The target was L-dopachrome isomerase from Mucoromycotina.

Target sequence: MPSLEITSSESPKDLQAFVKNLSPVFAECIGKPEGYCTVLFTKVDAMTFAGSTEPAFLAKVTSIGNIDNERNANLSKTVGEFLVKELGVSLDRGYFFFNNAAASDTGYKGTTFANILKNM

Starting nanobody, numbered sequentially along the chain: QLQLVESGGGLVQAGGSLRLSCTASGSLFDAGWFRQGPGKEREFVAYIFDDGTQIYYADSVKGRFTISRDNAKNTLYLQMNSLKSEDTAVYYCAADDPFDLAHISVWGKGTRVTVSS

Predicted starting complex, target first:
Amino acid sequence: MPSLEITSSESPKDLQAFVKNLSPVFAECIGKPEGYCTVLFTKVDAMTFAGSTEPAFLAKVTSIGNIDNERNANLSKTVGEFLVKELGVSLDRGYFFFNNAAASDTGYKGTTFANILKNM
Amino acid sequence: QLQLVESGGGLVQAGGSLRLSCTASGSLFDAGWFRQGPGKEREFVAYIFDDGTQIYYADSVKGRFTISRDNAKNTLYLQMNSLKSEDTAVYYCAADDPFDLAHISVWGKGTRVTVSS
């Protein structure tokens, strides 16, 4: 159920290694098994941050639960440090957005997680 | 792998209360309670997500049953109040399997609840 979406003007040297290495880091931070998690990366051709085209990123975290200020701060720090190392971005040139999704608002296997629970 | 053991079942009169416990051999993530009454299919009762902030109940138990968890003890609870004869069932604890993308695949052996009229 948790997902981490990274968008950046910068690319890592190896896209597959980048997401494979980030996946367990994300799972540890969000506090859910890696088997629940999705990590993806998108290189964009053009973006600005604060009106500048210098290296930048955007991060979106979505989870059914485990979204709170303390956990979010740790995600911002730990994932952010990974992005600095792997993309050459600065921590102050990107936002993290955190979304706590309801089970009724999360689709899986052609239905919602709310319905999956009820039909178990 | 992960083992779940239910306890706290028994015989109780209608209108009474009972508290079920489920102790896990390791960390629980998302977990819940299910039940199977005599001659019936297994049905959902209640589910609680890992951080305890999202909780779901079957319509038949809303307002009467309360699910809770103690992550430090790897324990899941079901407080059952205002019990009815139709609540008679074997109650099962179930949890997500962290190694199976199909989600819930770990079940306890069950604890029997009988509500007498």

All structures and binding outcomes here were computed, not measured.

The first mutant combined D96→F and A102→Y in the binder's third complementarity-determining loop, CDR3. Neither original residue had assignable contacts, because the starting design could not be placed reliably on the target. The pair was predicted to weaken binding. Placement remained uncertain with the two aromatic rings, leaving no structural explanation, and the starting design stayed the current lead.

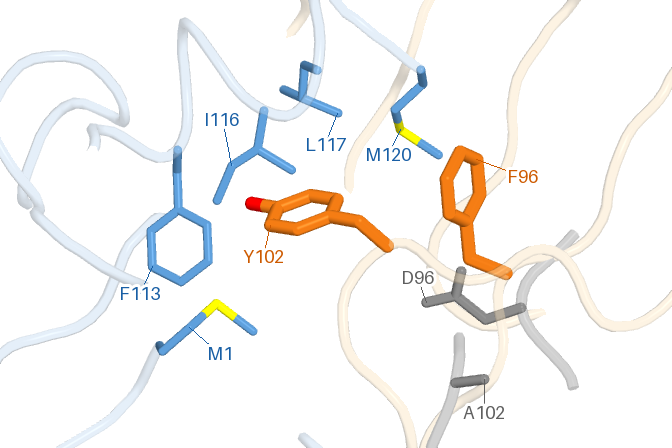
Binder edits D96→F and A102→Y near target M1, F113 and M120, with the old binder overlaid on the new pose (old side chains gray, new ones orange, target residues blue). The close-ups each come from a single predicted structure, whose polar contacts are dashed; the text follows the consensus of the predictions, so the two can differ.

Next came F29→Y in CDR1 and H103→K in CDR3, again at positions without known contacts. This mutant was expected to enhance affinity and became the current lead. It adopted a credible pose in which binder Y29 rested against target K32 and P33, while binder K103 found no consistent partner. An aromatic ring suits proline and the hydrocarbon stem of lysine, but the gain could not be assigned to either edit alone.

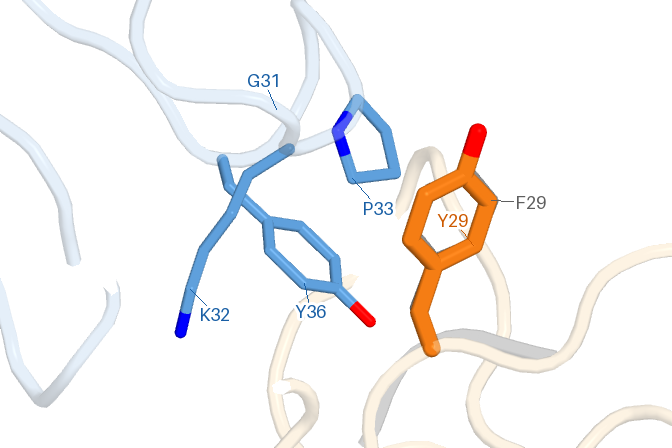
Binder edit F29→Y beside target G31, K32, P33 and Y36.

The edit Q54→Y replaced a CDR2 glutamine that hydrogen-bonded to the backbone of target A101 and A103 and touched target A102. Predicted binding weakened, and the edit was dropped. The binder no longer had a dependable pose, perhaps because a rigid ring could not reproduce the backbone contacts of a slender, flexible amide.

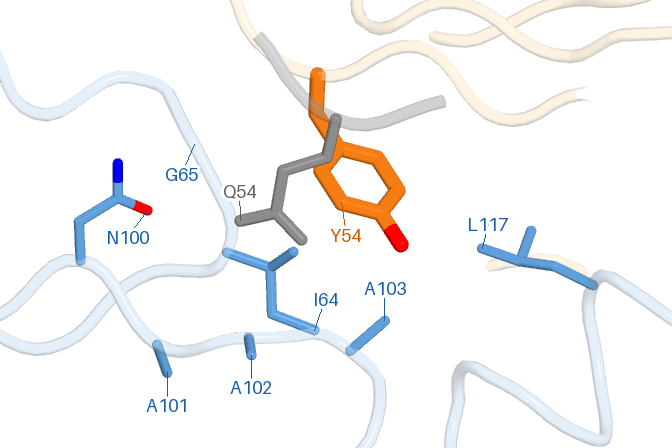
Binder edit Q54→Y with target I64, G65 and N100 through A103.

Another mutant paired F49→W with D51→I in CDR2. Binder F49 lay against target M1, I64, A103 and L117, while binder D51 touched target G65 and N66 and hydrogen-bonded to the latter's backbone. Expected affinity was essentially unchanged, so neither edit was kept. The tryptophan retained all but the M1 contact, and the isoleucine only grazed target D68. Binder Q54 shifted from target A102 and A103 toward I64, G65 and N100, which may have offset the losses.

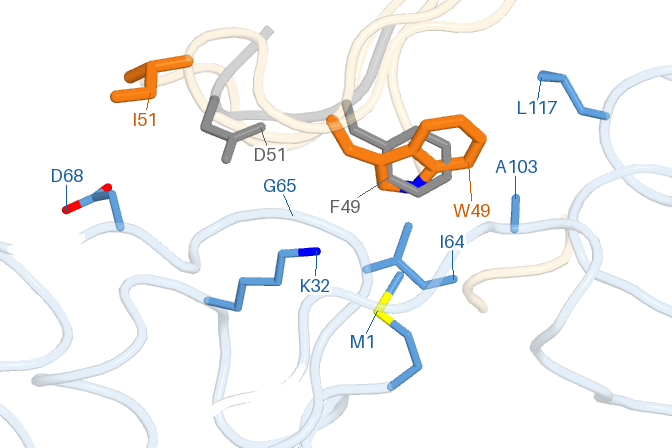
Binder edits F49→W and D51→I among target M1, I64, D68, A103 and L117.

Y29→F and Y56→F each removed a hydroxyl. Binder Y29 had touched target K32 and P33, and binder Y56, just past CDR2, had touched target A103, A114 and L117. Binding was predicted to stay about the same, and the current lead kept its tyrosines. Both phenylalanines preserved those contacts, with F29 also reaching target G31. The rings apparently mattered more than the hydroxyls, which hinted that H103→K had contributed to the earlier gain.

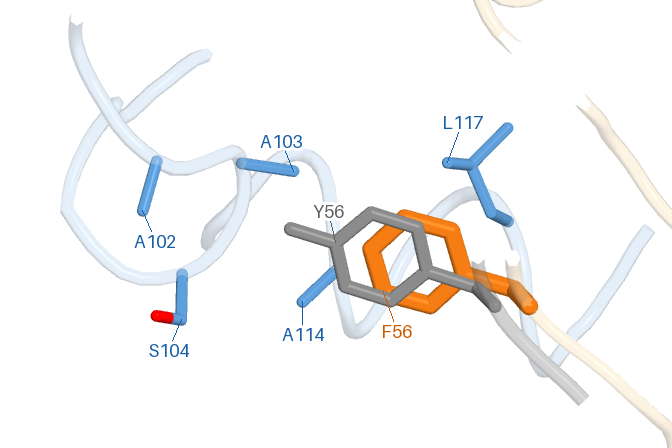
Binder edit Y56→F near target A103, A114 and L117.

Y47→K and D50→N altered a binder tyrosine that leaned on target L117 and an aspartate that hydrogen-bonded to target N66. Together they were expected to reduce affinity and were set aside. The mutant could not be positioned with confidence. A charged lysine is a poor neighbor for leucine, and asparagine changes both charge and hydrogen bonding, so either edit could have been responsible.

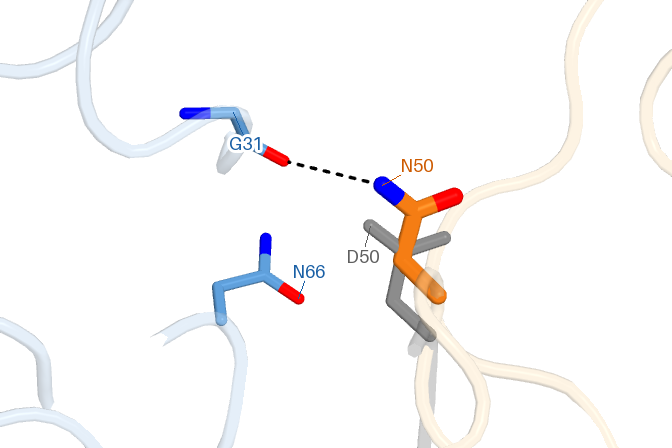
Binder edit D50→N with target G31 and N66.

In CDR3, D100→E lengthened the acid that formed a salt bridge with target K109, and L101→D replaced a leucine lying against target Y36. The prediction was weaker binding, and the current lead stood. No trustworthy pose emerged. Plausibly, a carboxylate was costly to bury beside the target's ring, or the longer acid fitted its site less well.

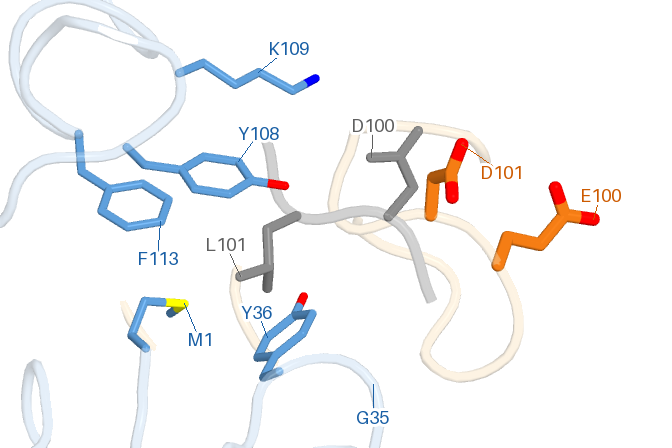
Binder edits D100→E and L101→D, overlaid on the earlier design's pose, near target Y36, Y108, K109 and F113.

The single edit T53→L changed a CDR2 residue that only brushed target G65 and N100. It was predicted to weaken binding and was not retained. The pose became uncertain, which such faint contacts did not explain. The small, polar, branched threonine may have helped shape its own loop.

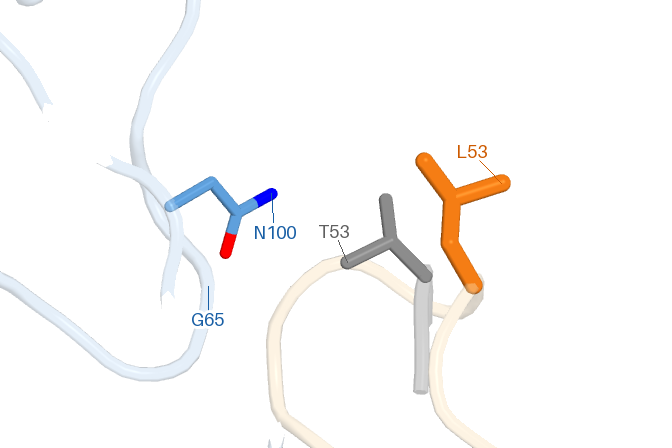
Binder edit T53→L beside target G65 and N100.

Y56→W and A102→L enlarged two binder side chains. The tyrosine had contacted target A103, A114 and L117, whereas the alanine had scarcely reached target I116. Expected affinity fell, and both edits were discarded. With no reliable placement to inspect, crowding at one or both sites was only a possible cause.

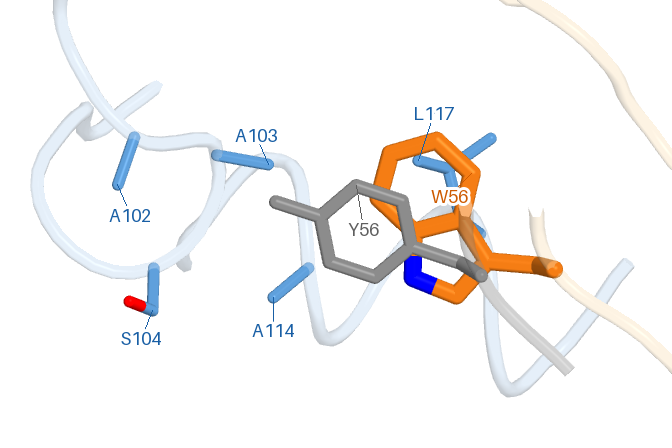
Binder edit Y56→W near target A103, S104, A114 and L117.

F49→W returned, this time with D50→S. Binder F49 had sat among target M1, I64, A103 and L117, and binder D50 had hydrogen-bonded to target N66. This combination was expected to reduce affinity, leaving the current lead in place. Its contacts could not be established. Since the tryptophan had been tolerated alongside D51→I, its effect may have depended on its neighbors, or the serine may have been costly in this setting.

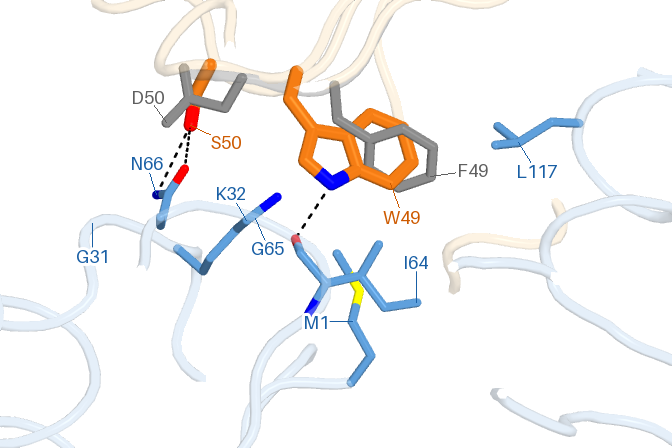
Binder edits F49→W and D50→S among target M1, I64, N66 and L117.

Y29→V and A102→V put valines in place of the binder ring next to target K32 and P33 and the alanine at the fringe of target I116. Binding was predicted to weaken, so neither was carried forward. The model gave no settled pose. Valine may have covered too little surface at position 29, or its branching may have been awkward at 102.

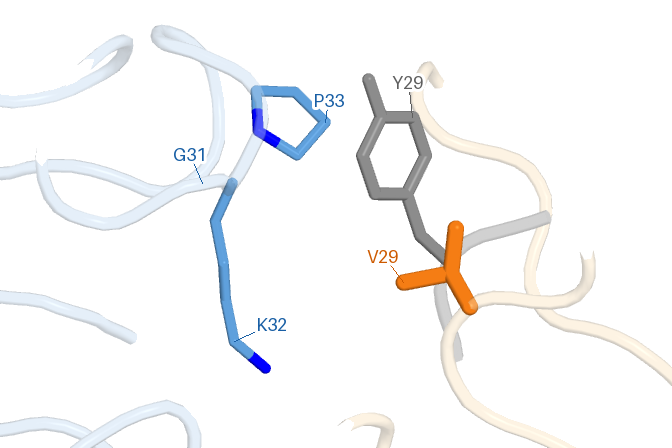
Binder edit Y29→V beside target G31, K32 and P33.

L101→P, made alone, replaced the CDR3 leucine that touched target Y36. It was predicted to strengthen binding greatly, and this mutant became the current lead. The proline nestled among target M1, Y36, Y108 and F113, and binder D100 gained a hydrogen bond to target Y108. Contacts of binder Q54 with target A102 and binder Y56 with target A114 were lost. The compact ring probably fitted this aromatic pocket while stiffening the loop in a useful shape.

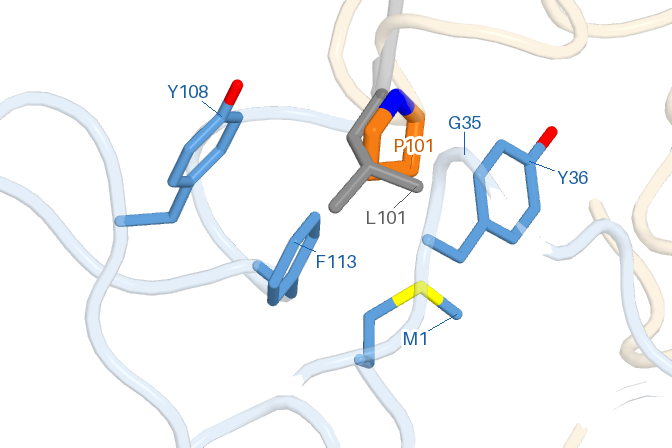
Binder edit L101→P with target M1, Y36, Y108 and F113.

The following mutant carried D96→Q and D100→E. Binder D96 had only skimmed target Y36 and M120, while binder D100 held both the hydrogen bond to target Y108 and the salt bridge to target K109. A large reduction in affinity was expected, and the edits were rejected. The glutamine touched and hydrogen-bonded to target Y36, and the glutamate kept the salt bridge but lost the Y108 bond. Binder A102 also exchanged target K109 for F113. The extra length may have displaced a closely fitted loop, although neither edit was tested alone.

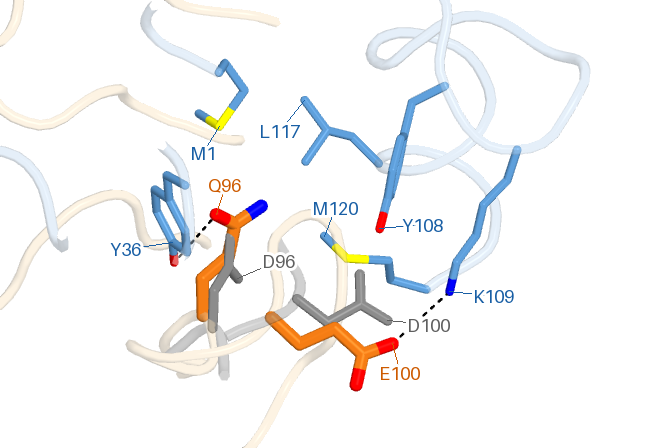
Binder edits D96→Q and D100→E near target Y36, Y108, K109 and M120.

Y56→V and I104→A shortened two side chains. Binder Y56 had touched target A103 and L117 and hydrogen-bonded to the A103 backbone, and binder I104 had rested on target M120. Predicted binding weakened sharply, so the current lead was retained. The valine reached only target L117, the alanine hardly met target M120, and binder D51 sat near the like-charged target D68. Lost nonpolar coverage was the likeliest cause, with each edit's share unknown.

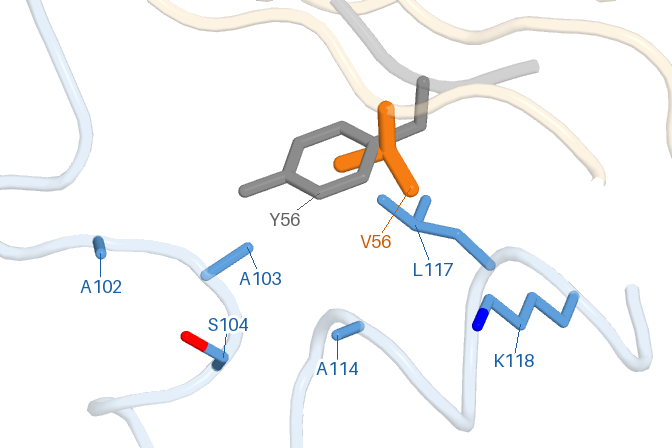
Binder edit Y56→V near target A103, A114, L117 and K118.

D96→P and F99→R changed two peripheral CDR3 residues, the first in light contact with target Y36 and M120 and the second with target G35 and Y36. The pair was expected to enhance affinity and joined the current lead. Both new residues touched the same partners just as lightly, but binder P98 now met target P33, and binder D51 lay close to the like-charged target D68. Direct contacts at the edited sites did not explain the gain. Proline may have steadied the loop, or arginine may have suited an exposed position better.

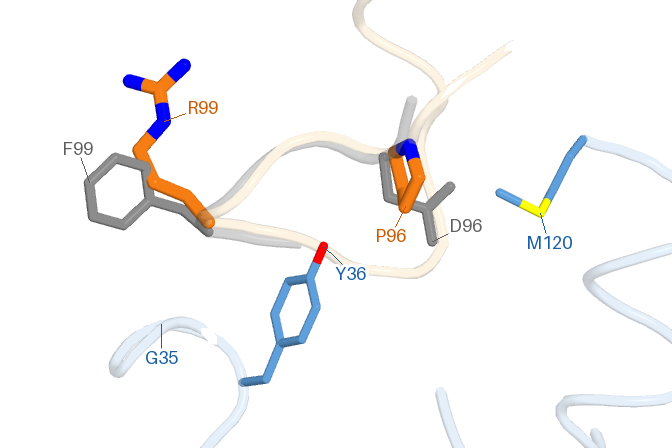
Binder edits D96→P and F99→R with target G35, Y36 and M120.

D50→S was then combined with A102→G. Binder D50 had touched and hydrogen-bonded to target N66, and binder A102 had lain against target Y108, K109 and I116. No appreciable change in binding was predicted, and the edits were not adopted. Serine preserved the hydrogen bond, while glycine made only glancing contacts with target Y108, F113, I116 and M120. Binder D100 gained packing against target Y108 as binder P98 lost target P33, so the changes may have balanced out.

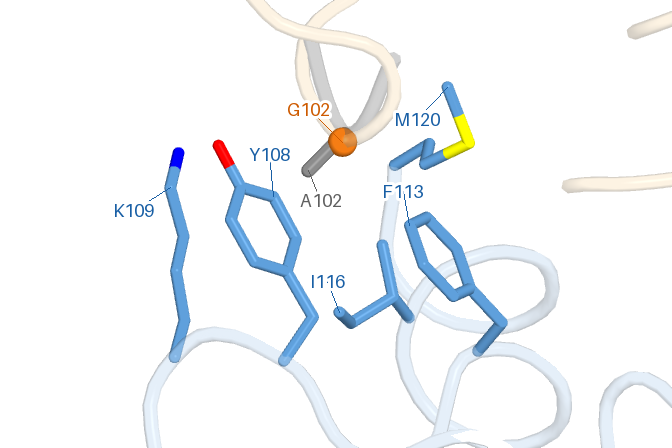
Binder edit A102→G among target Y108, K109, F113, I116 and M120.

The best design overall carried F29→Y, D96→P, F99→R, L101→P and H103→K, and it was predicted to bind far more strongly than the starting nanobody, with a confidently modelled interface.

Final sequence: QLQLVESGGGLVQAGGSLRLSCTASGSLYDAGWFRQGPGKEREFVAYIFDDGTQIYYADSVKGRFTISRDNAKNTLYLQMNSLKSEDTAVYYCAAPDPRDPAKISVWGKGTRVTVSS

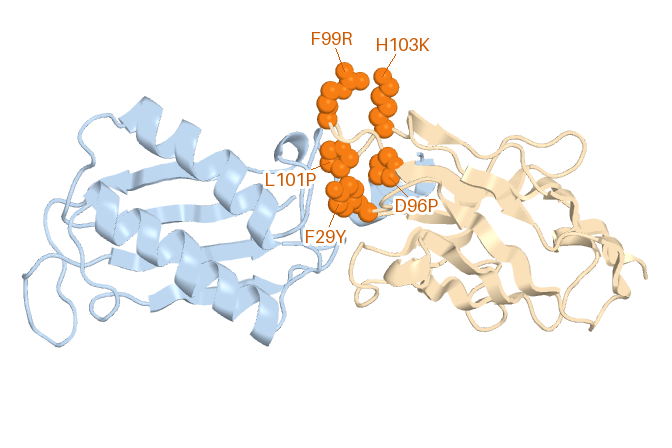
The final complex, with the target pale blue, the binder pale orange and side chains that differ from the start as orange spheres.

Above all, the predictions favored proline at binder position 101, seated among target M1, Y36, Y108 and F113. Beside it, they favored aspartate at 100 to engage target Y108 and K109, and a small residue at 102. Proline at 96 and arginine at 99 were supported only as a pair, as were tyrosine at 29 and lysine at 103.

Elsewhere, the favored interface used aromatic rings at binder 29 against target K32 and P33, at 49 against target I64, A103 and L117, and at 56 against target A103 and L117. Binder F34, F44, Y47 and I104 added nonpolar cover around target L117 and M120. Polar contacts joined binder D30 to target K32, binder D50 and D51 to target N66, and binder Q54 to target N100 and A101.

The predictions disfavored leucine at binder 53 and tyrosine at 54. On the less certain evidence of paired edits, they also argued against glutamate at 100, lysine at 47, aspartate at 101, added bulk at 56 or 102, and trimming the side chains at 29, 56 or 104.